# Design review: a nanobody against endoribonuclease YoeB

Target, endoribonuclease YoeB from Bacillota: MNDFTFTQEGFQDYLYWQRQDKKTLKKINALLEDIKRNGAMQGIGKPEKLKNRPEYSRRIDEVNRLVYEIDELQNIRIVSCKGHYEE

Starting nanobody, numbered sequentially rather than by an antibody scheme: EVQLVESGGGLVQPGRSLTLSCAASGFTVSRNVVGWYRQAPGKQRELVALIYNFAILYADSVKGRFTISRDNAKNSIYLQMNSLRPEDTALYYCAKLDFRDPPYSGSLKVYWGQGTQVTVSS

Predicted starting complex, target first:
């Protein structure tokens, strides 16, 4: 099982869901597994490349997005997973 | 009861590698926030890396050089330390972070091992 590197914000968001709503955490985990399986731009959660930003997003629910980037080594890093980003 | 036993520390030259191990008992590493902290002489204990589920967080000072990993069958976590520098010299602690219930939100209990010394020197 490959794990994902998170930013400090992303990790704090992830722990927030672990404490507050495990159903949301399960959705996030499903998105992470799908990214690993299908790459950054294919799969569940309506993957999209963000305008004016180097990141990608997938939909967690109506109000929450999983935001991630690809580093120089082609590894995926999770930037945030709570709330909605601003473009 | 929670126990964390670190091993693998030692004296190494700059640029070399070392692997630390932490055997856990009294809880399941796969279900908890666990990781590594370190304390250099005269400094406060600082985060090195945390792992929970699929999420890994690294301190900026070790990113790209250190790798945390987990072996659920052995109930253990590891720290692979590459490209070691004198600044990495410290007592390294395995840790389990236990976040309290909502009335104690922000309260954090940390269970520590006894630590394993890493010394990076010529």
């Amino acid at each position: 099982m490959n794990d994902f590197t998170f930013t400090q914000e992303g990790f704090q968001d992830y722990l927030y869901w672990q404490r507050q709503d495990k159903k949301t955490l399960k959705k996030i985990n499903a998105l992470l597994e799908d990214i690993k399986r299908n790459g950054a731009m294919q799969g569940i959660g309506k993957p999209e490349k963000l305008k004016n930003r180097p990141e990608y997003s997938r939909r967690i629910d109506e109000v929450n997005r999983l935001v991630y980037e690809i580093d120089e080594l082609q590894n995926i890093r999770i930037v945030s997973c709570k709330g909605h980003y601003e473009e | 009861e929670v126990q964390l036993v670190e091993s693998g520390g030692g004296l190494v030259q700059p640029g070399r590698s070392l692997t630390l191990s932490c055997a856990a008992s009294g809880f399941t590493v796969s279900r908890n926030v666990v990781g590594w902290y370190r304390q250099a002489p005269g400094k406060q204990r600082e985060l090195v890396a945390l792992i929970y589920n699929f999420a890994i967080l690294y301190a900026d000072s070790v990113k790209g050089r250190f790798t945390i990993s987990r072996d659920n069958a052995k109930n253990s976590i590891y720290l692979q330390m590459n490209s070691l520098r004198p600044e990495d010299t410290a007592l390294y602690y395995c840790a389990k972070l236990d976040f309290r219930d909502p009335p104690y939100s922000g309260s954090l209990k940390v269970y520590w091992g006894q630590g394993t010394q890493v010394t990076v020197s010529s």

Every structure described here, and every gain, loss or neutral effect, is a computational estimate rather than a measurement.

## CDR2 and the target's N-terminal strand and helix

Step 1 combined Asn53→Asp and Ala55→Val in the binder's CDR2, and I'd call the pair a heavy loser for predicted binding. In the starting design, binder Asn53 lay against target Tyr14 and hydrogen-bonded to it, while binder Ala55 sat among target Phe6, Phe11 and Tyr14. The variant could not be placed reliably on the target. A negative charge beside an aromatic ring may have been costly, as may a branched side chain in a tight space, but the effects could not be separated. The start remained the best design so far.

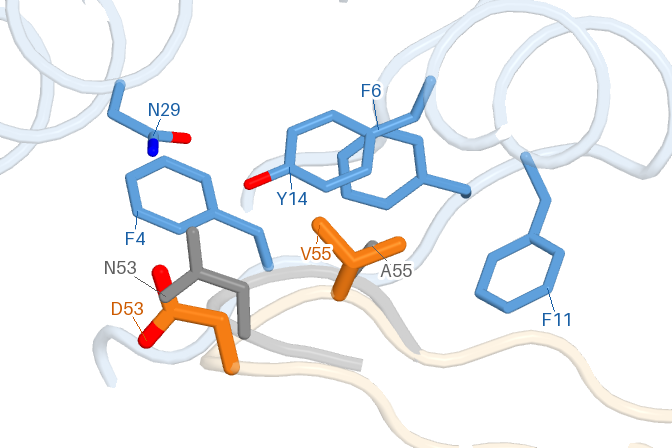
Asn53→Asp and Ala55→Val near target Phe6, Phe11 and Tyr14, with old side chains in gray, new ones in orange and target residues in blue. Dashes in these pictures mark polar contacts in a single prediction; the text goes by what most predictions agree on, which may be fewer bonds.

Step 2 paired Leu50→Ile with Ala55→Val. Binding-wise, the variant was predicted to be severely impaired, and it was dropped. Binder Leu50 had rested on target Phe11, a ring that binder Ala55 also touched. Both edits put a branch next to the backbone, where bulk is hard to accommodate, and no dependable complex emerged. The valine shared with step 1 was the natural suspect, although it was never tested alone.

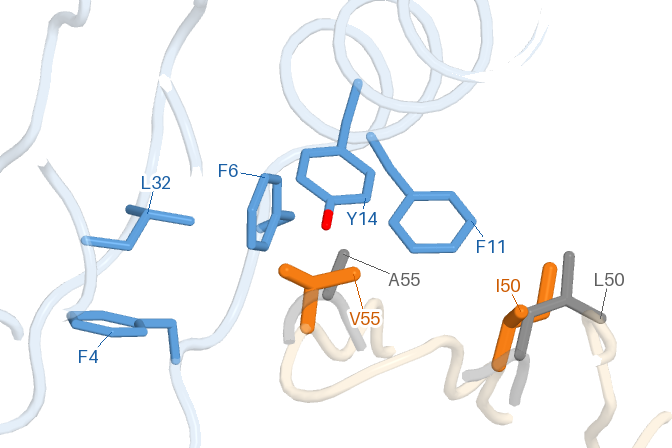
Leu50→Ile and Ala55→Val beside target Phe6, Phe11 and Tyr14.

In step 3, variant Ile56→Thr, modelled against the target, showed a loss in affinity and was not kept. Binder Ile56 touched target Asp3, and its backbone hydrogen-bonded to the backbone of target Phe4 and Phe6, as neighbouring strands do in a sheet. Threonine preserved all of this and added a hydrogen bond to the backbone of target Phe4, so the contacts did not explain the loss. The new bond may not have repaid the cost of taking a hydroxyl out of water.

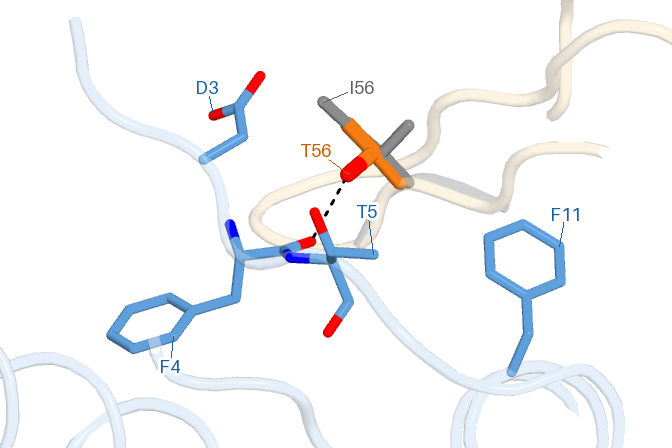
Ile56→Thr alongside target Asp3, Phe4 and Thr5.

Under Ala55→Phe, in step 4, predicted binding was far worse, and alanine stayed. The alanine's methyl group had fitted among target Phe6, Phe11 and Tyr14, whereas the variant had no convincing bound arrangement. An aromatic cluster can look like an invitation to add another ring, but this single edit suggested that there was no room for one.

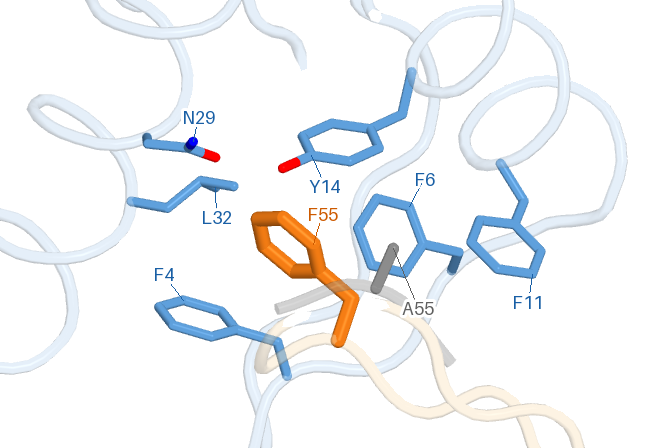
Ala55→Phe among target Phe4, Phe6, Phe11 and Tyr14.

Step 5 examined Ile56→Leu with Leu57→Gly. Computed binding was sharply diminished, and neither edit was retained. Binder Ile56 had paired with the target strand, and binder Leu57 had covered target Gln8 and Phe11 on the helix. The new complex was too uncertain to read. Glycine removes a hydrophobic side chain and loosens the backbone, while leucine favors strands less than isoleucine does, so either could have unsettled this segment.

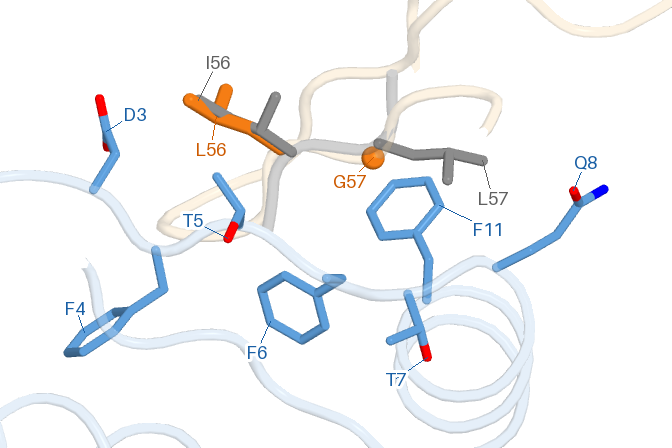
Ile56→Leu and Leu57→Gly with target Asp3 through Gln8 and Phe11.

Step 6 made Phe54→Asn and Ile56→Ser, which I'd call a loser by a wide margin for predicted binding. Binder Phe54 had reached target Met1, Asn29, Leu32 and Glu33, and, like binder Ile56, had bonded through its backbone to target Phe4. Small polar residues can in principle make the same backbone bonds, yet this variant found no reliable position and was discarded. The strand pairing may have needed nonpolar side chains around it.

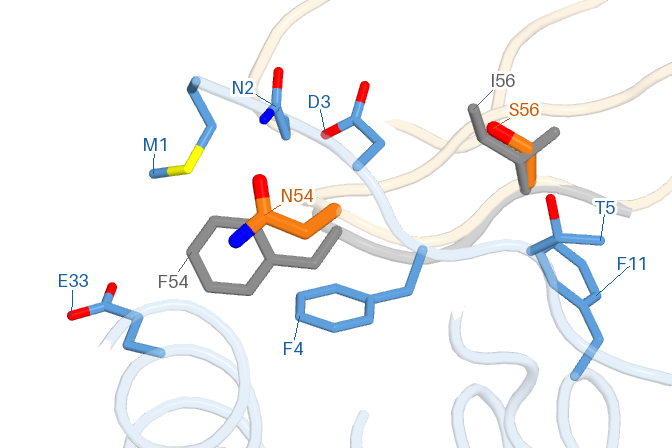
Phe54→Asn and Ile56→Ser near target Met1, Asp3, Phe4 and Glu33, with the variant overlaid on the earlier design's pose.

Step 7 introduced Phe54→Tyr and Ala55→Tyr. In modelled binding, the variant was badly impaired, and it was set aside. It yielded no trustworthy contacts. The first edit added only a hydroxyl to the ring near target Leu32 and Glu33, while the second put a whole phenol where a methyl had met the target's aromatic cluster. Given step 4, crowding at binder position 55 was a plausible cause, though a cost at position 54 could not be excluded.

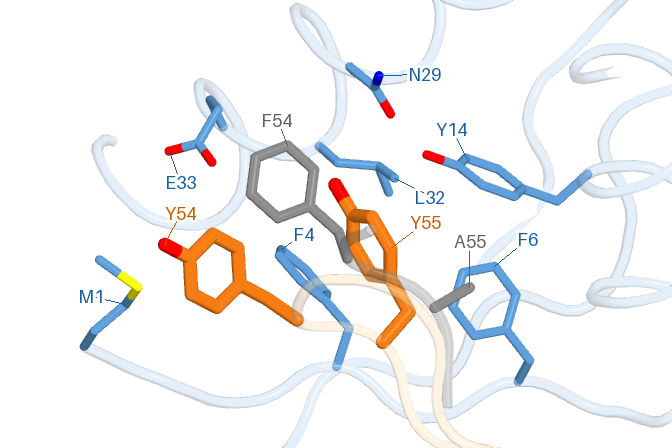
Phe54→Tyr and Ala55→Tyr with target Phe6, Tyr14, Leu32 and Glu33.

In step 8, variant Tyr58→Arg showed essentially no change in computed affinity. Binder Tyr58 had only grazed target Thr5, and the arginine formed a hydrogen bond to it. At the edge of an interface, such a bond competes with water and often earns little, which may have been the case here. The start was still the best design so far.

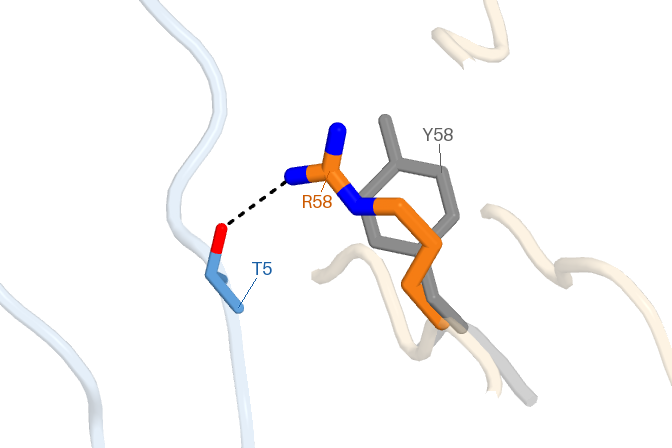
Tyr58→Arg next to target Thr5.

## Binder Tyr52 and its neighbours on the target helix

Under Tyr52→Ser and Asn53→Leu, in step 9, predicted binding was largely unaffected. Binder Tyr52 had spanned target Phe11, Tyr14, Leu15 and Gln18. Serine kept the contact with Phe11 and hydrogen-bonded to Gln18. Binder Leu53 gave up the asparagine's hydrogen bond but lay against target Tyr14 and Gln18, and binder Phe54 lost touch with target Leu32. The leucine may have made up for surface that the tyrosine had vacated. The pair was not carried forward.

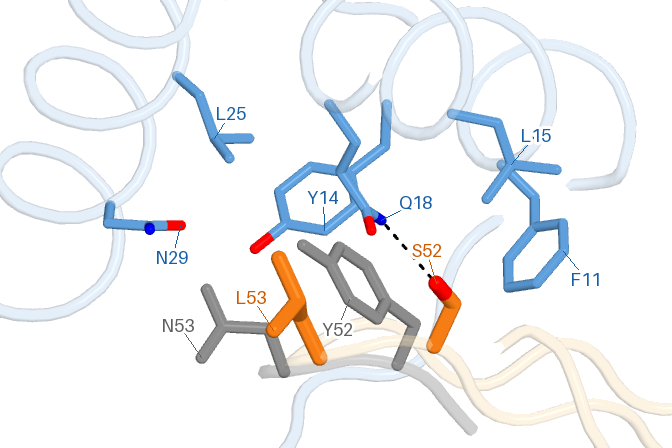
Tyr52→Ser and Asn53→Leu facing target Phe11, Tyr14, Leu15 and Gln18.

Step 10 examined Tyr52→Thr with Phe54→Lys. Expected binding was greatly diminished, and both edits were dropped. They removed one binder ring from the helix around target Tyr14 and another from beside target Leu32, and the resulting complex was poorly defined. Lysine might have seemed a partner for target Glu33, but nothing supported such a pairing. Lost hydrophobic surface was a reasonable explanation, without either edit being singled out.

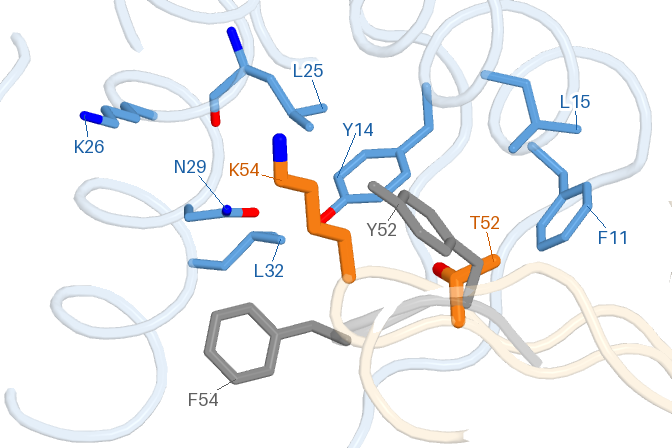
Tyr52→Thr and Phe54→Lys near target Phe11, Tyr14, Asn29 and Leu32, with the variant superimposed on the earlier design's pose.

Step 11 joined Tyr52→Phe to Leu57→Pro, and I'd call the combination a major loser for computed binding. No credible docking remained, and the variant was not kept. Phenylalanine retained the ring that had lain on the target helix. Proline, however, replaced the leucine that had covered target Gln8 and Phe11, and it constrains the backbone right beside the strand pairing of binder Ile56. Chemistry pointed toward the proline, but this step did not isolate it.

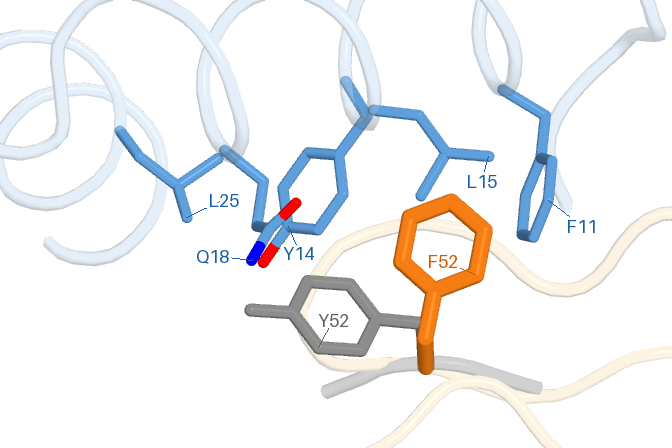
Tyr52→Phe near target Phe11, Tyr14, Leu15 and Gln18, with the variant placed on the earlier design's pose.

Step 12 made Tyr52→Asn and Asn53→Ile. Binding-wise, the variant was predicted to be strongly impaired, leaving the start as the best design so far. The edits removed the tyrosine's broad cover of the target helix and the asparagine that had bonded to target Tyr14, and no new contacts could be assigned with confidence. Step 9 had tolerated a similar pairing of a small polar residue with an aliphatic one, so exact shape probably mattered more than chemical class.

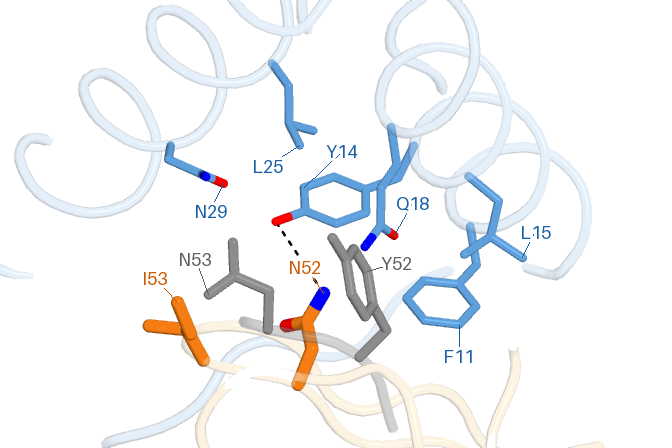
Tyr52→Asn and Asn53→Ile beside target Phe11, Tyr14, Leu15 and Gln18.

## CDR3 and CDR2 around the target helix

In step 13, variant Pro102→Ser, in the binder's CDR3, showed a gain in predicted affinity and became the best design so far. Neither proline nor serine made lasting contact with the target, but their neighbours gained some. Binder Pro103 settled against target Gln12, and binder Tyr104 hydrogen-bonded to both the side chain and the backbone of target Asp13. Removing the proline's backbone restraint plausibly let the loop lie closer along the helix.

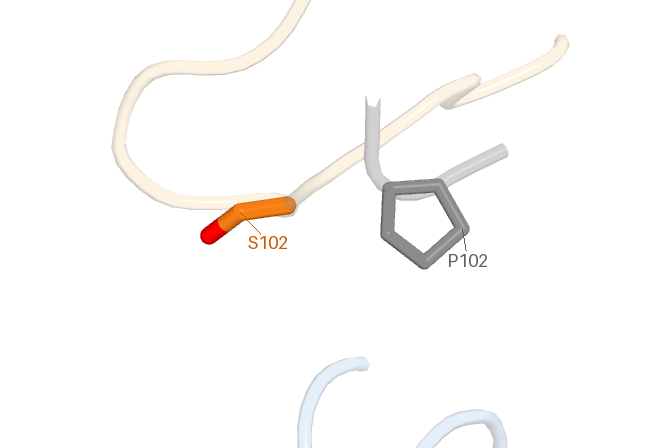
Pro102→Ser, with the old binder overlaid on the new pose and no target residue near enough to be drawn.

Under Pro103→Arg, made on the Ser102 design in step 14, modelled binding was worse, and the edit was not kept. Binder Pro103 had nestled against target Gln12, Leu15 and Tyr16, whereas arginine touched target Gln20 instead. Binder Ser102 gained a backbone hydrogen bond to target Arg19, but binder Tyr104 lost its bonds to target Asp13. Unlike the proline before it, Pro103 appeared to supply both a compact nonpolar surface and a useful loop shape.

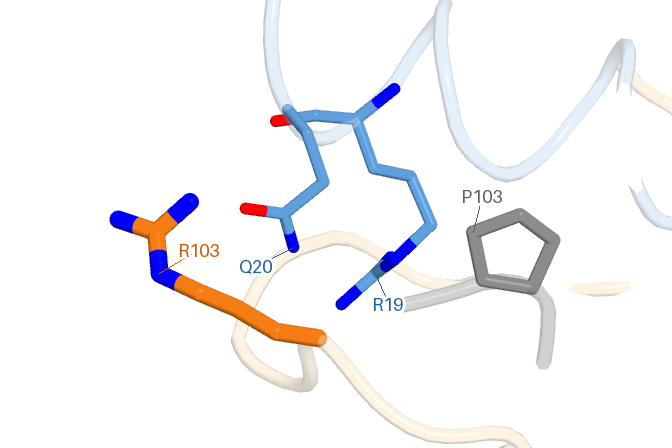
Pro103→Arg near target Arg19 and Gln20, with the old binder superimposed on the new pose.

Step 15 examined Ala55→Met, back in CDR2. Predicted binding was diminished, and alanine was retained. Methionine kept the contacts with target Phe6, Phe11 and Tyr14 and reached Leu15, while binder Phe54 picked up target Phe6 and Tyr14. In exchange, binder Tyr52 came away from target Phe11 and Tyr14, and binder Asn53 lost its hydrogen bond to that tyrosine. The flexible chain seemed to fit only by displacing its neighbours, consistent with the poor showing of every larger residue tried here.

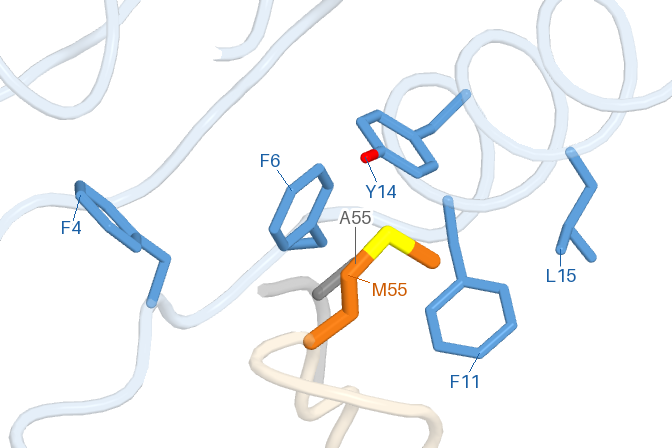
Ala55→Met among target Phe6, Phe11, Tyr14 and Leu15.

Step 16 tried Pro103→Leu, which I'd call a loser for expected binding. Leucine made no persistent contact where proline had met target Gln12, Leu15 and Tyr16. Binder Tyr104 again lost its bonds to target Asp13, and binder Phe99 lost a backbone hydrogen bond to target Arg19. Since a nonpolar replacement had now lost ground as well as a charged one, the proline's ring geometry was probably what counted. Pro103 stayed.

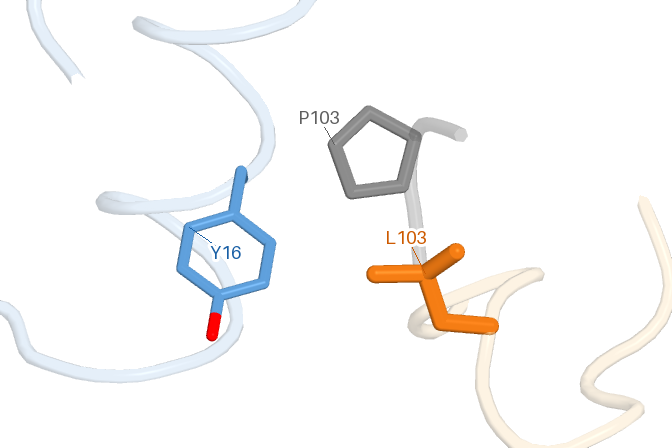
Pro103→Leu near target Tyr16, with the old binder placed on the new pose.

In step 17, variant Ile56→Val, modelled against the target, gave about the same affinity and was not adopted. Valine preserved the contact with target Asp3 and the backbone pairing with target Phe4 and Phe6. In CDR3, binder Pro103 gained a backbone hydrogen bond to target Gln12, while binder Tyr104 lost its bond to the backbone of target Asp13. Valine is close in shape to the threonine of step 3, so their differing outcomes suggested a preference for a nonpolar side chain, although the parent designs differed.

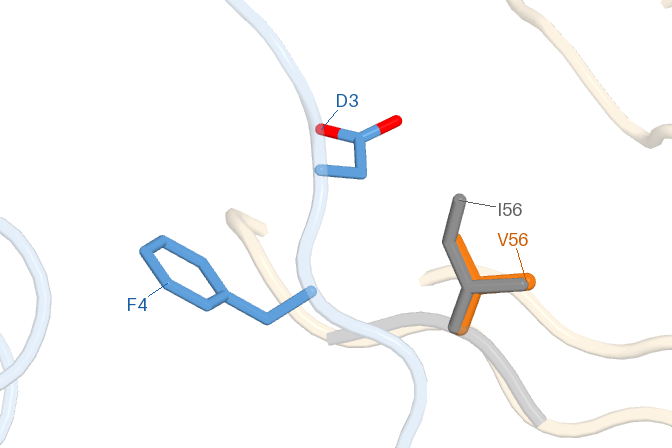
Ile56→Val alongside target Asp3 and Phe4.

Under Tyr52→His, in step 18, computed binding was far worse, and the Ser102 design remained the best design so far. Histidine still touched target Phe11, Leu15 and Gln18 but no longer reached Tyr14. That modest change did not fully explain so large a drop. Serine had also lost target Tyr14 in step 9, but with a new leucine beside it, so a smaller, more polar residue here may need help from binder position 53.

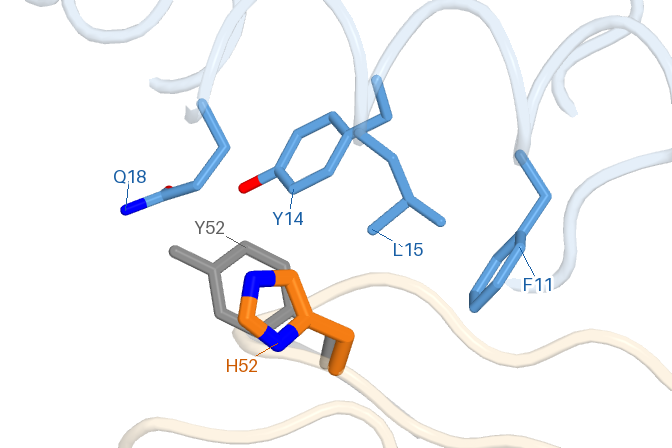
Tyr52→His facing target Phe11, Tyr14, Leu15 and Gln18.

Step 19 examined Phe54→Leu with Ser105→Ile. Predicted binding was enhanced, and both edits were carried forward. Binder Leu54 kept the backbone bond to target Phe4 and lay against Phe4 and Asn29, giving up Met1, Leu32 and Glu33. Where binder Ser105 had made no stable contact, isoleucine met target Gln8, Phe11 and Gln12 and formed a backbone hydrogen bond to Gln12. Binder Phe99 gained contact with target Gln18 and Arg19, while binder Pro103 and Tyr104 left target Gln12, and Tyr104 lost its bond to the backbone of target Asp13. New hydrophobic cover on the helix was an attractive explanation, but neither edit was tested alone.

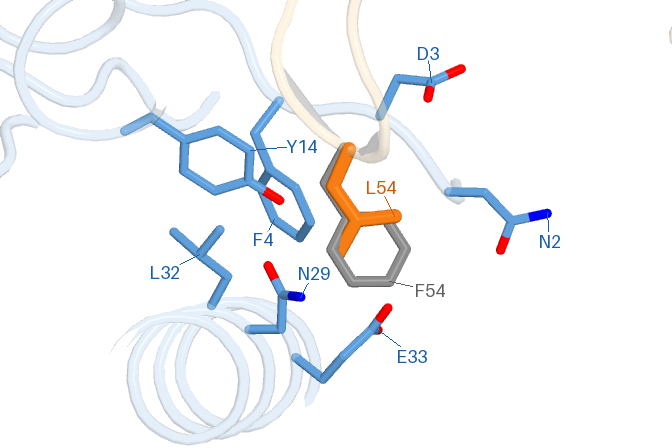
Phe54→Leu with target Phe4, Asn29, Leu32 and Glu33.

## The interface as a whole

The best design overall carried Phe54→Leu, Pro102→Ser and Ser105→Ile. It ranked far above the start in predicted binding, and its interface was modelled with confidence.

Final sequence: EVQLVESGGGLVQPGRSLTLSCAASGFTVSRNVVGWYRQAPGKQRELVALIYNLAILYADSVKGRFTISRDNAKNSIYLQMNSLRPEDTALYYCAKLDFRDSPYIGSLKVYWGQGTQVTVSS

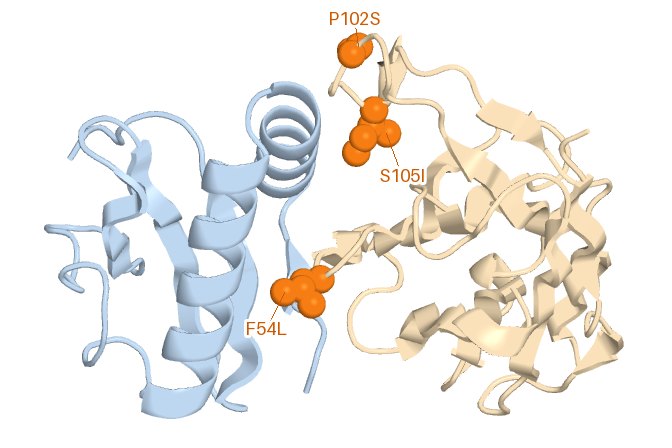
The whole final complex, with the target in pale blue, the binder in pale orange and the side chains that differ from the start as orange spheres.

The predictions favored a binder that paired its CDR2 backbone with target Phe4 and Phe6 and covered the helix from target Gln8 to Arg19, especially Phe11, Tyr14 and Leu15. Binder positions 54 and 56 carried the pairing and did best with nonpolar side chains: leucine or phenylalanine at 54, and isoleucine or valine at 56. Between them, alanine outranked everything larger that was tried. Binder Val33, Leu50 and Leu57 supplied aliphatic contact around target Phe11. Binder Tyr52 with Asn53 suited the helix face, and only serine with leucine matched that pair.

In the binder's CDR3, the predictions favored serine over proline at 102, but proline at 103, against target Leu15 and Tyr16. The top design also placed binder Phe99 against target Leu15, Gln18 and Arg19, and binder Ile105 against target Phe11, although the isoleucine was assessed only together with binder Leu54.

The predictions argued against bulk at binder position 55, histidine at 52, threonine at 56, and arginine or leucine at 103. Combinations that put asparagine or lysine at 54, serine at 56, or glycine or proline at 57 also fared poorly. Added hydrogen bonds from positions 56 and 58 brought no predicted gain, so close nonpolar fit and a suitable loop shape appeared to be the better guides on this target.